# Mutating a helical minibinder against an exopolysaccharide biosynthesis protein

The target was an exopolysaccharide biosynthesis protein from *Senegalia massiliensis*, possibly one domain of it: MERIVSSLSKGNIWREHLLILVLCGTQKQQFSRIIEMAELLYKFDNEIIVQNGHTKYESNKVRLLDFISSEKLENYYEKADIILTHGGTGSIMTGIRNRKPVIAVPRLEKFHEHVDDHQTEIVHKLSELGYIISCNSLIKSDIVNCYNKAMSFQPNNDPIYSKIHEMISTILNKDN

The starting binder had 68 residues and three helices: SDMENTLKLKDIKDAVQANAGGVTLEALEELLRLLRSWYRSTDDPQMADVLRFQIRRVEAKIREMRAQ

In silico complex, binder last:
Amino acid sequence: MERIVSSLSKGNIWREHLLILVLCGTQKQQFSRIIEMAELLYKFDNEIIVQNGHTKYESNKVRLLDFISSEKLENYYEKADIILTHGGTGSIMTGIRNRKPVIAVPRLEKFHEHVDDHQTEIVHKLSELGYIISCNSLIKSDIVNCYNKAMSFQPNNDPIYSKIHEMISTILNKDN
Amino acid sequence: SDMENTLKLKDIKDAVQANAGGVTLEALEELLRLLRSWYRSTDDPQMADVLRFQIRRVEAKIREMRAQ
């Protein structure tokens, strides 16, 4: 409701500007691939802000963040329309906590982005459960598809409470 | 957090699967340990209420089995 109401008033002018927050993670390996993915979504009416960590990058389509506090980063999470993040649990969790669409791109060993492919496991699991969108392609049509999913994404109304009840009921009802 | 809940739910799922052949007192005690740990760590009031209810159910089952 608030997004829709904002689009019709003077305070809603910048609602026509999407904010994409890109999180490369804190690993020392370069992860320019995720920033390249974000650039494929660039339009004059989009803003792309990157917490680049150790990743070196130059572009007139993105704004790389200087050293910023956790508080300032949290403010960007709150303002973001889409979170595009590496497969780190902290970054994913913060996006979910802020109820934002999260597109996760796991760092891969084959691109020398990580020592192994461990991030793929958590990204796959959370995507299966409906908490996030997994995206792992530099093909523009695939990235646009992930973007469209994010723009229509309703955070999973997590049935975790009923899942807990069902699982406990199952064990309590079994015979010895 | 949603991530923490996912990981804790996985722990519960694994404990339930370990009991596929039947319920034992040892399995219920392990389940109770996991639920209590989650209850102590959660900052979600609704989750705390849900976990407290399930803890009471498991405790009742354990008492029932010990009385046999």

The site centred on a target helix bearing the hydrophobic I164, M167, I168, I171 and L172, alongside Y161, H165 and S169. All structures and binding outcomes here were computed, and none was measured. Each round mutated the best design so far, called the reference.

## Round 1: E4D

Binder E4, in helix 1, had no steady contact with the target. Predicted binding by the E4D variant resembled that of the reference, which was kept.

D4 made no steady contact either, although binder I12 gained packing against target M167. Shortening an acidic side chain that lay clear of the target probably mattered little.

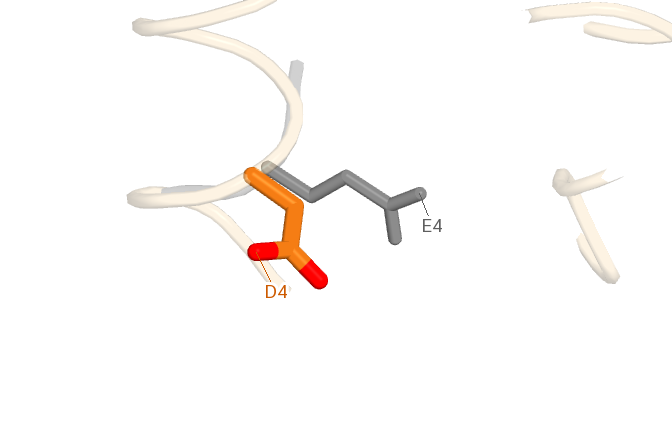
E4D with the old binder laid onto the new pose and no target residue near enough to draw; close-ups show old side chains in gray, new ones in orange and target residues in blue. Here and below, any dashes link polar atoms that lie close in one sampled model; some don't hold up in repeat predictions, and the text doesn't count them.

## Round 2: T6I

Binder T6, also in helix 1, likewise lacked a steady contact. The affinity prediction for T6I was an improvement, and this variant became the reference.

I6 packed against target I164, and the pose shifted. Binder D2 gained a salt bridge to target R97, and binder L7 met target K125 and L126. Some packing was lost, including that of binder W38 and M47 on target I160. Isoleucine, which has no hydroxyl to satisfy, probably suited this nonpolar surface better than threonine, though the shift may also have contributed.

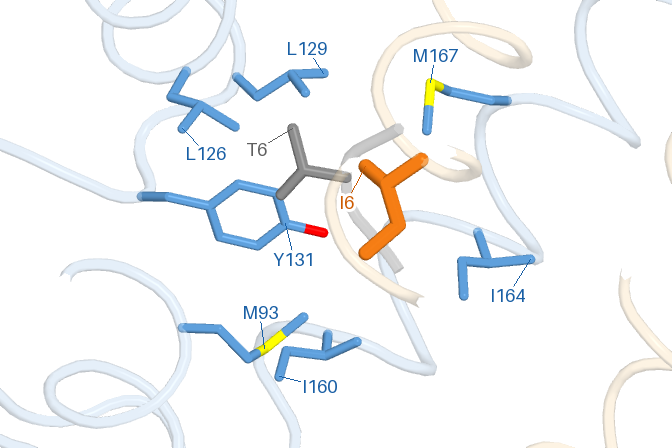
T6I among target residues including M93, L126, I160, I164 and M167.

## Round 3: I6Q/N19K/R57W

Binder I6 packed on target I164, and binder N19, in a loop, made a backbone hydrogen bond with target K174. Binder R57, in helix 3, hydrogen-bonded to target H165 and S169 and lay against L172. Introducing I6Q/N19K/R57W was predicted to lower binding, so the reference stayed.

The binder took a different pose, in which Q6 only grazed target H165, K19 rested on target N173, and W57 found no steady partner. Losing both hydrophobic packing and hydrogen bonds plausibly explained the decline, but no single mutation could be blamed.

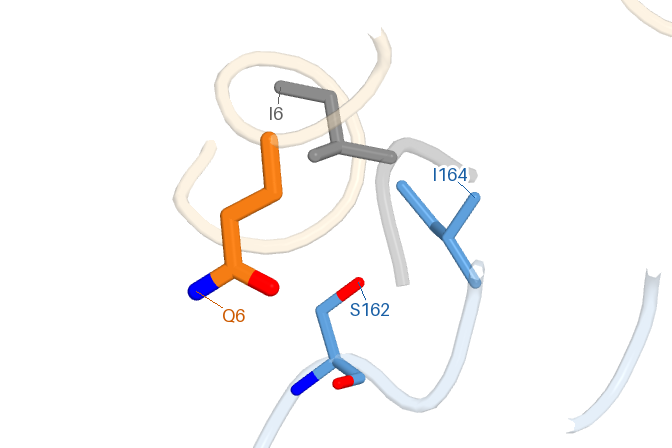
I6Q near target S162 and I164, with the old binder laid onto the new pose.

## Round 4: Q46R/Q54E/V58A

These mutations all lay in binder helix 3. Q46 packed on target Y161, Q54 hydrogen-bonded to target H165 and packed on I168, and V58 brushed target I168 and L172. Predicted binding by Q46R/Q54E/V58A surpassed that of the reference, and all three were carried forward.

R46 stayed against target Y161 and added a salt bridge to D158. E54 kept the glutamine's contacts and also packed on target H165, while A58 just reached target L172. Elsewhere, binder L31 regained target I168, binder V50 and F53 met target H165, and binder R57 lost its hydrogen bond to that histidine. The new charge pair was a plausible benefit, but this round alone could not divide the credit.

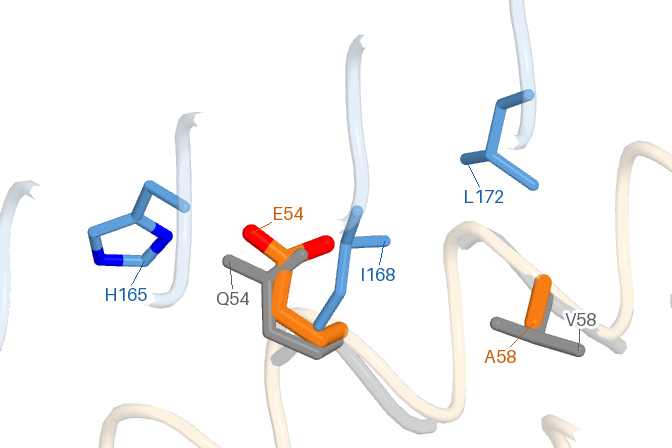
Q54E and V58A beside target H165, I168 and L172.

## Round 5: E54L

Binder E54 hydrogen-bonded to target H165 and packed against both H165 and I168. For E54L, predicted affinity declined, and the glutamate was retained.

L54 kept only the packing on target I168. Farther away, binder L7 lost target I122, and binder G21 lost its backbone hydrogen bond with target K174. Glutamine and glutamate had both hydrogen-bonded to the histidine, which a leucine side chain cannot do, so this position appeared to favor a polar tip.

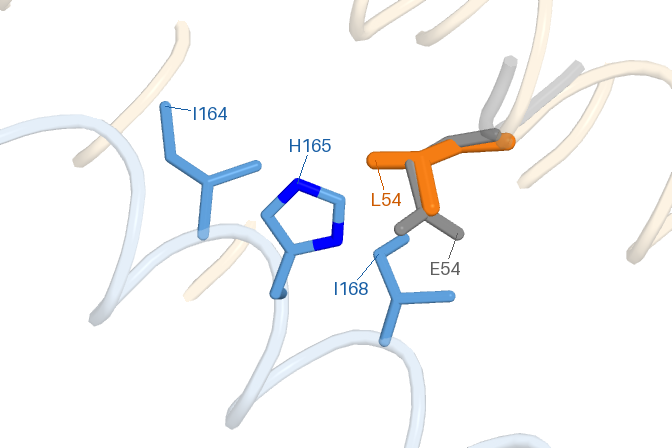
E54L beside target I164, H165 and I168.

## Round 6: F53E

Binder F53, in helix 3, packed against target H165. Introducing F53E raised predicted binding, making this variant the reference.

E53 had no steady target contact. Binder R57 recovered its hydrogen bond to target H165 and binder I12 gained packing on target I171, while binder V50 and E54 stopped packing on H165. The contacts did not clearly explain the gain. Perhaps removing the ring let the arginine approach the histidine, or glutamate better suited an exposed position.

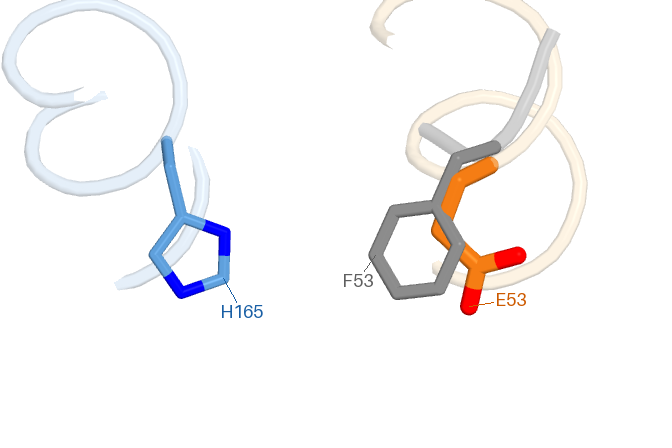
F53E near target H165.

## Round 7: G21L/L35G/M47K

Binder G21, in a loop, made a backbone hydrogen bond with target K174. Binder L35, in helix 2, packed on target I168, and binder M47, in helix 3, on target Y161 and I164. Predicted binding by G21L/L35G/M47K trailed far behind that of the reference, which stood.

The variant could not be placed on the target with confidence. Leucine may have strained the loop, glycine may have weakened the helix and left a cavity, and lysine would have put a charge on a nonpolar surface. Their separate effects remained unknown.

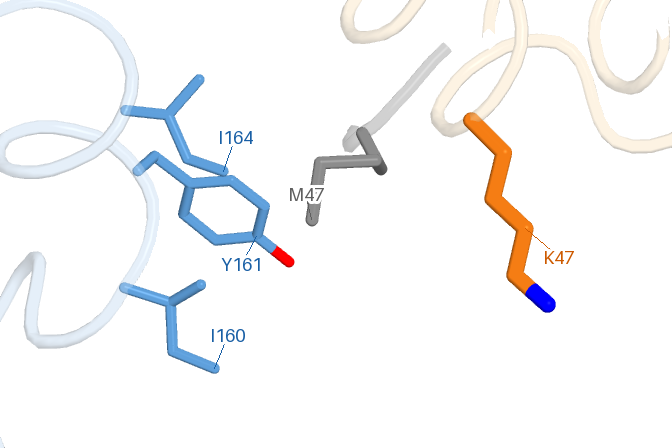
M47K near target I160, Y161 and I164, with the variant laid onto the earlier design's pose.

## Round 8: D2S/L28F/L31F

Binder D2 formed a salt bridge with target R97. In binder helix 2, L28 lightly touched target I171 and L172, and L31 packed on target I168 and I171. The affinity prediction for D2S/L28F/L31F showed a large decline, and the mutations were dropped.

No reliable pose emerged. Serine could not form the salt bridge, and the aromatic rings may have crowded the interface or the binder's own core, but none of these changes was tested alone.

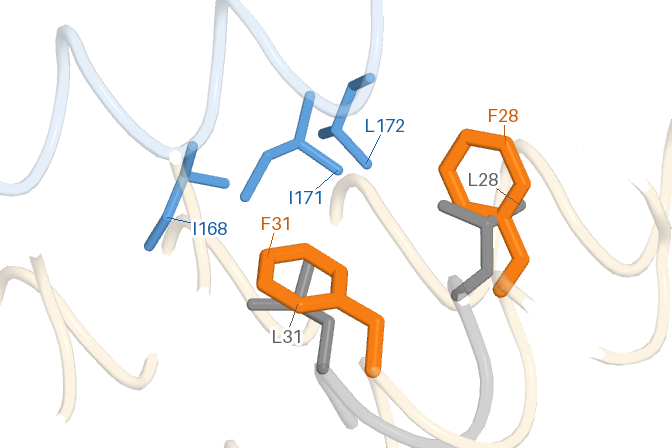
L28F and L31F near target I168, I171 and L172, with the variant laid onto the earlier design's pose.

## Round 9: R46Q

Binder R46 paired with target D158 and packed on Y161. Introducing R46Q, which restored the starting residue, lowered predicted binding, so arginine stayed.

Q46 still lay against target Y161 but lacked the salt bridge. This reversion isolated one mutation from round 4 and suggested that the positive charge had contributed to that gain.

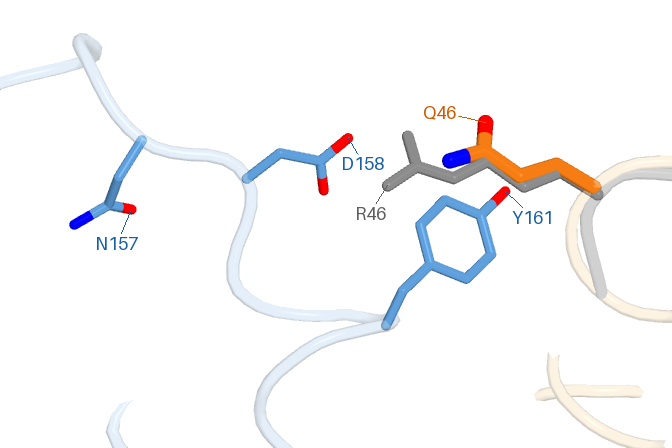
R46Q beside target N157, D158 and Y161.

## Round 10: D44K

Binder D44, in the loop before helix 3, made a salt bridge with target R97 and a hydrogen bond to Y161. Predicted binding by D44K fell far below that of the reference, which was kept.

K44 had no steady partner, and the contacts of helix 1 rearranged. Binder D2 lost target R97, binder M3 moved from target T89 to Y131, and binder I6 traded target I164 for I160 and M167. Reversing the charge probably replaced attraction to R97 with repulsion.

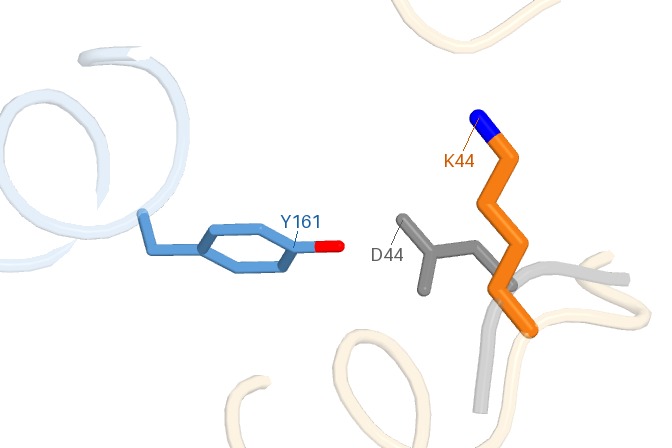
D44K near target Y161, with the old binder laid onto the new pose.

## Round 11: R46F

Binder R46 linked target D158 and Y161 through its salt bridge and packing. For R46F, predicted affinity dropped steeply, and the reference was unchanged.

F46 packed on target Y161 but could not pair with D158. Binder D2 and D44 also lost their salt bridges to target R97. Since arginine, glutamine and phenylalanine all reached the tyrosine, charge seemed to be what set arginine apart. The wider disruption may explain why phenylalanine cost more than glutamine.

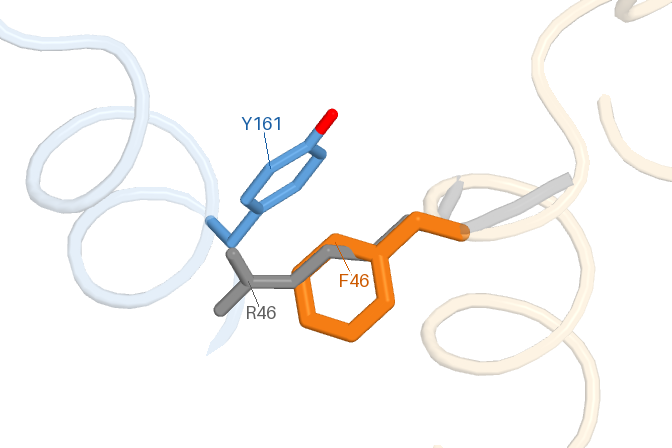
R46F near target Y161, with the old binder laid onto the new pose.

## Round 12: D44A

The carboxylate of binder D44 engaged target R97 and Y161. Introducing D44A was predicted to weaken binding, so aspartate remained.

A44 made no steady target contact. The decline with a small neutral residue suggested that the aspartate's interactions were useful in themselves, and the larger decline with lysine fitted an added penalty for repulsion.

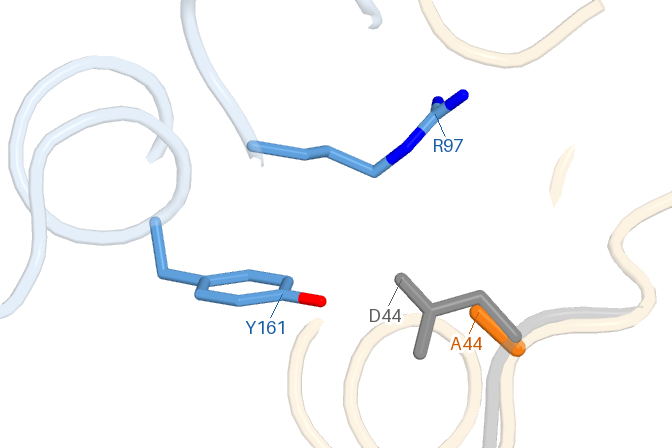
D44A beside target R97 and Y161.

## Round 13: L31E

Binder L31 packed against target I168 and I171. Predicted binding by L31E was far poorer than that of the reference, and leucine was retained.

The modelling gave no dependable pose. Burying a carboxylate against isoleucines would strip it of water without supplying a partner, a likely reason for the loss. Together with round 8, this suggested a position suited to a medium-sized aliphatic side chain.

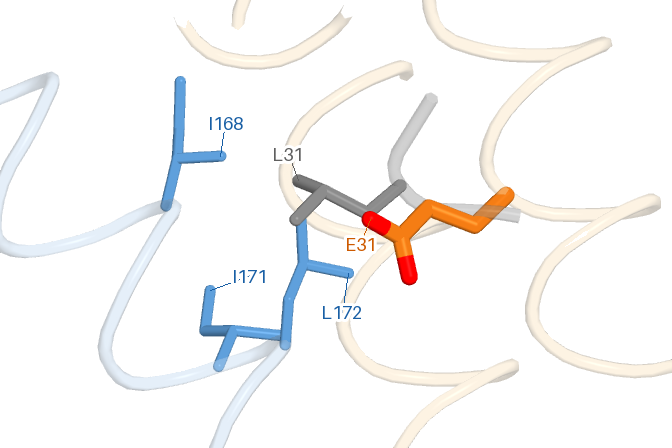
L31E near target I168, I171 and L172.

## Round 14: V50F

Binder V50, in helix 3, packed on target Y161. The affinity prediction for V50F was a decline, leaving the reference in place.

F50 touched target Y161, I164 and H165, and binder M47 gained a backbone hydrogen bond with Y161. These added contacts did not explain the outcome. The ring may have fitted awkwardly, since touching more of the target need not mean fitting it better.

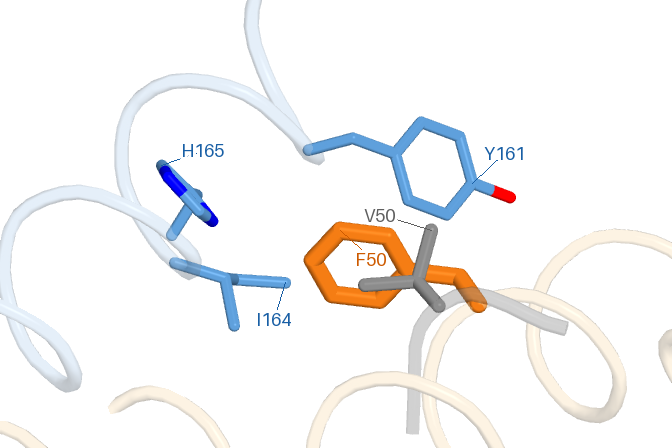
V50F beside target Y161, I164 and H165.

## Round 15: M47F

Binder M47 packed against target Y161 and I164. Introducing M47F lowered predicted binding, and methionine was kept.

F47 touched the same residues, but the salt bridges from binder D44 to target R97 and from binder R46 to target D158 disappeared. Binder Q17 replaced G21 in a backbone hydrogen bond with target K174. The rigid ring probably displaced its charged neighbours where flexible methionine had accommodated them.

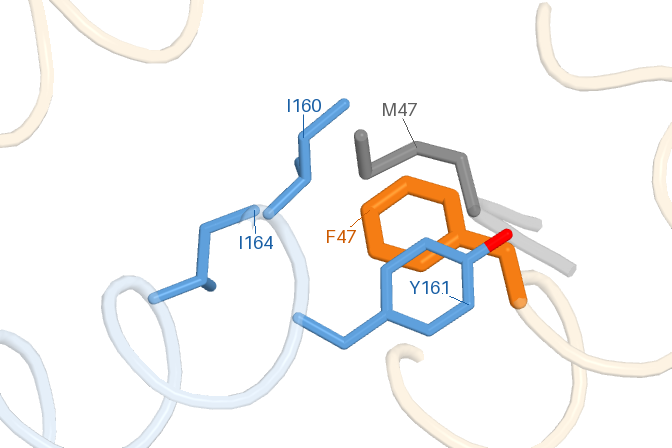
M47F beside target I160, Y161 and I164.

## The resulting design

The best design came from round 6 and carried T6I/Q46R/F53E/Q54E/V58A. It was predicted to bind far better than the starting binder, with a confidently modelled interface.

Its sequence was: SDMENILKLKDIKDAVQANAGGVTLEALEELLRLLRSWYRSTDDPRMADVLREEIRRAEAKIREMRAQ

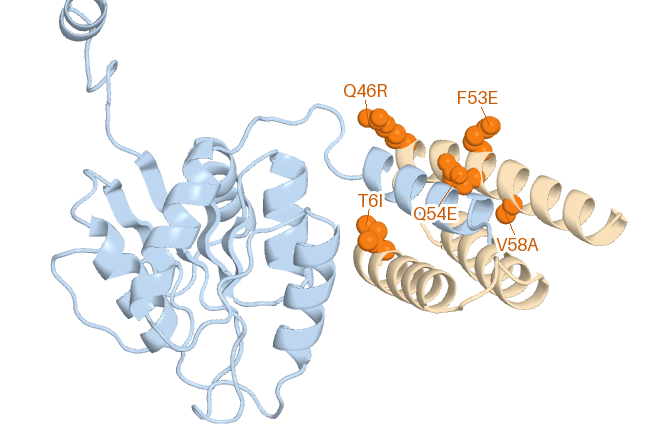
The whole final complex, with the target in pale blue, the binder in pale orange and side chains that differed from the start as orange spheres.

## What the predictions favored

The predictions favored a snug hydrophobic centre. Binder I6 covered target I164, L31 covered target I168 and I171, and M47 and V50 lay against target Y161. Aliphatic or flexible nonpolar side chains suited these positions. Binder L9, L35 and W38 added packing but were never varied alone.

Around that centre, the models preferred matched polar partners: an acid at binder position 44 for target R97 and Y161, arginine at 46 for target D158, and a hydrogen-bonding side chain at 54 for target H165. Binder D2 and R57 also made polar contacts, though their individual value was not isolated. At position 53, glutamate was preferred to phenylalanine despite making no steady contact.

The predictions argued against a charge at binder position 31, a positive charge at 44, loss of the charge at 44 or 46, leucine at 54, and phenylalanine at 46, 47 or 50, even where the ring kept or added contacts.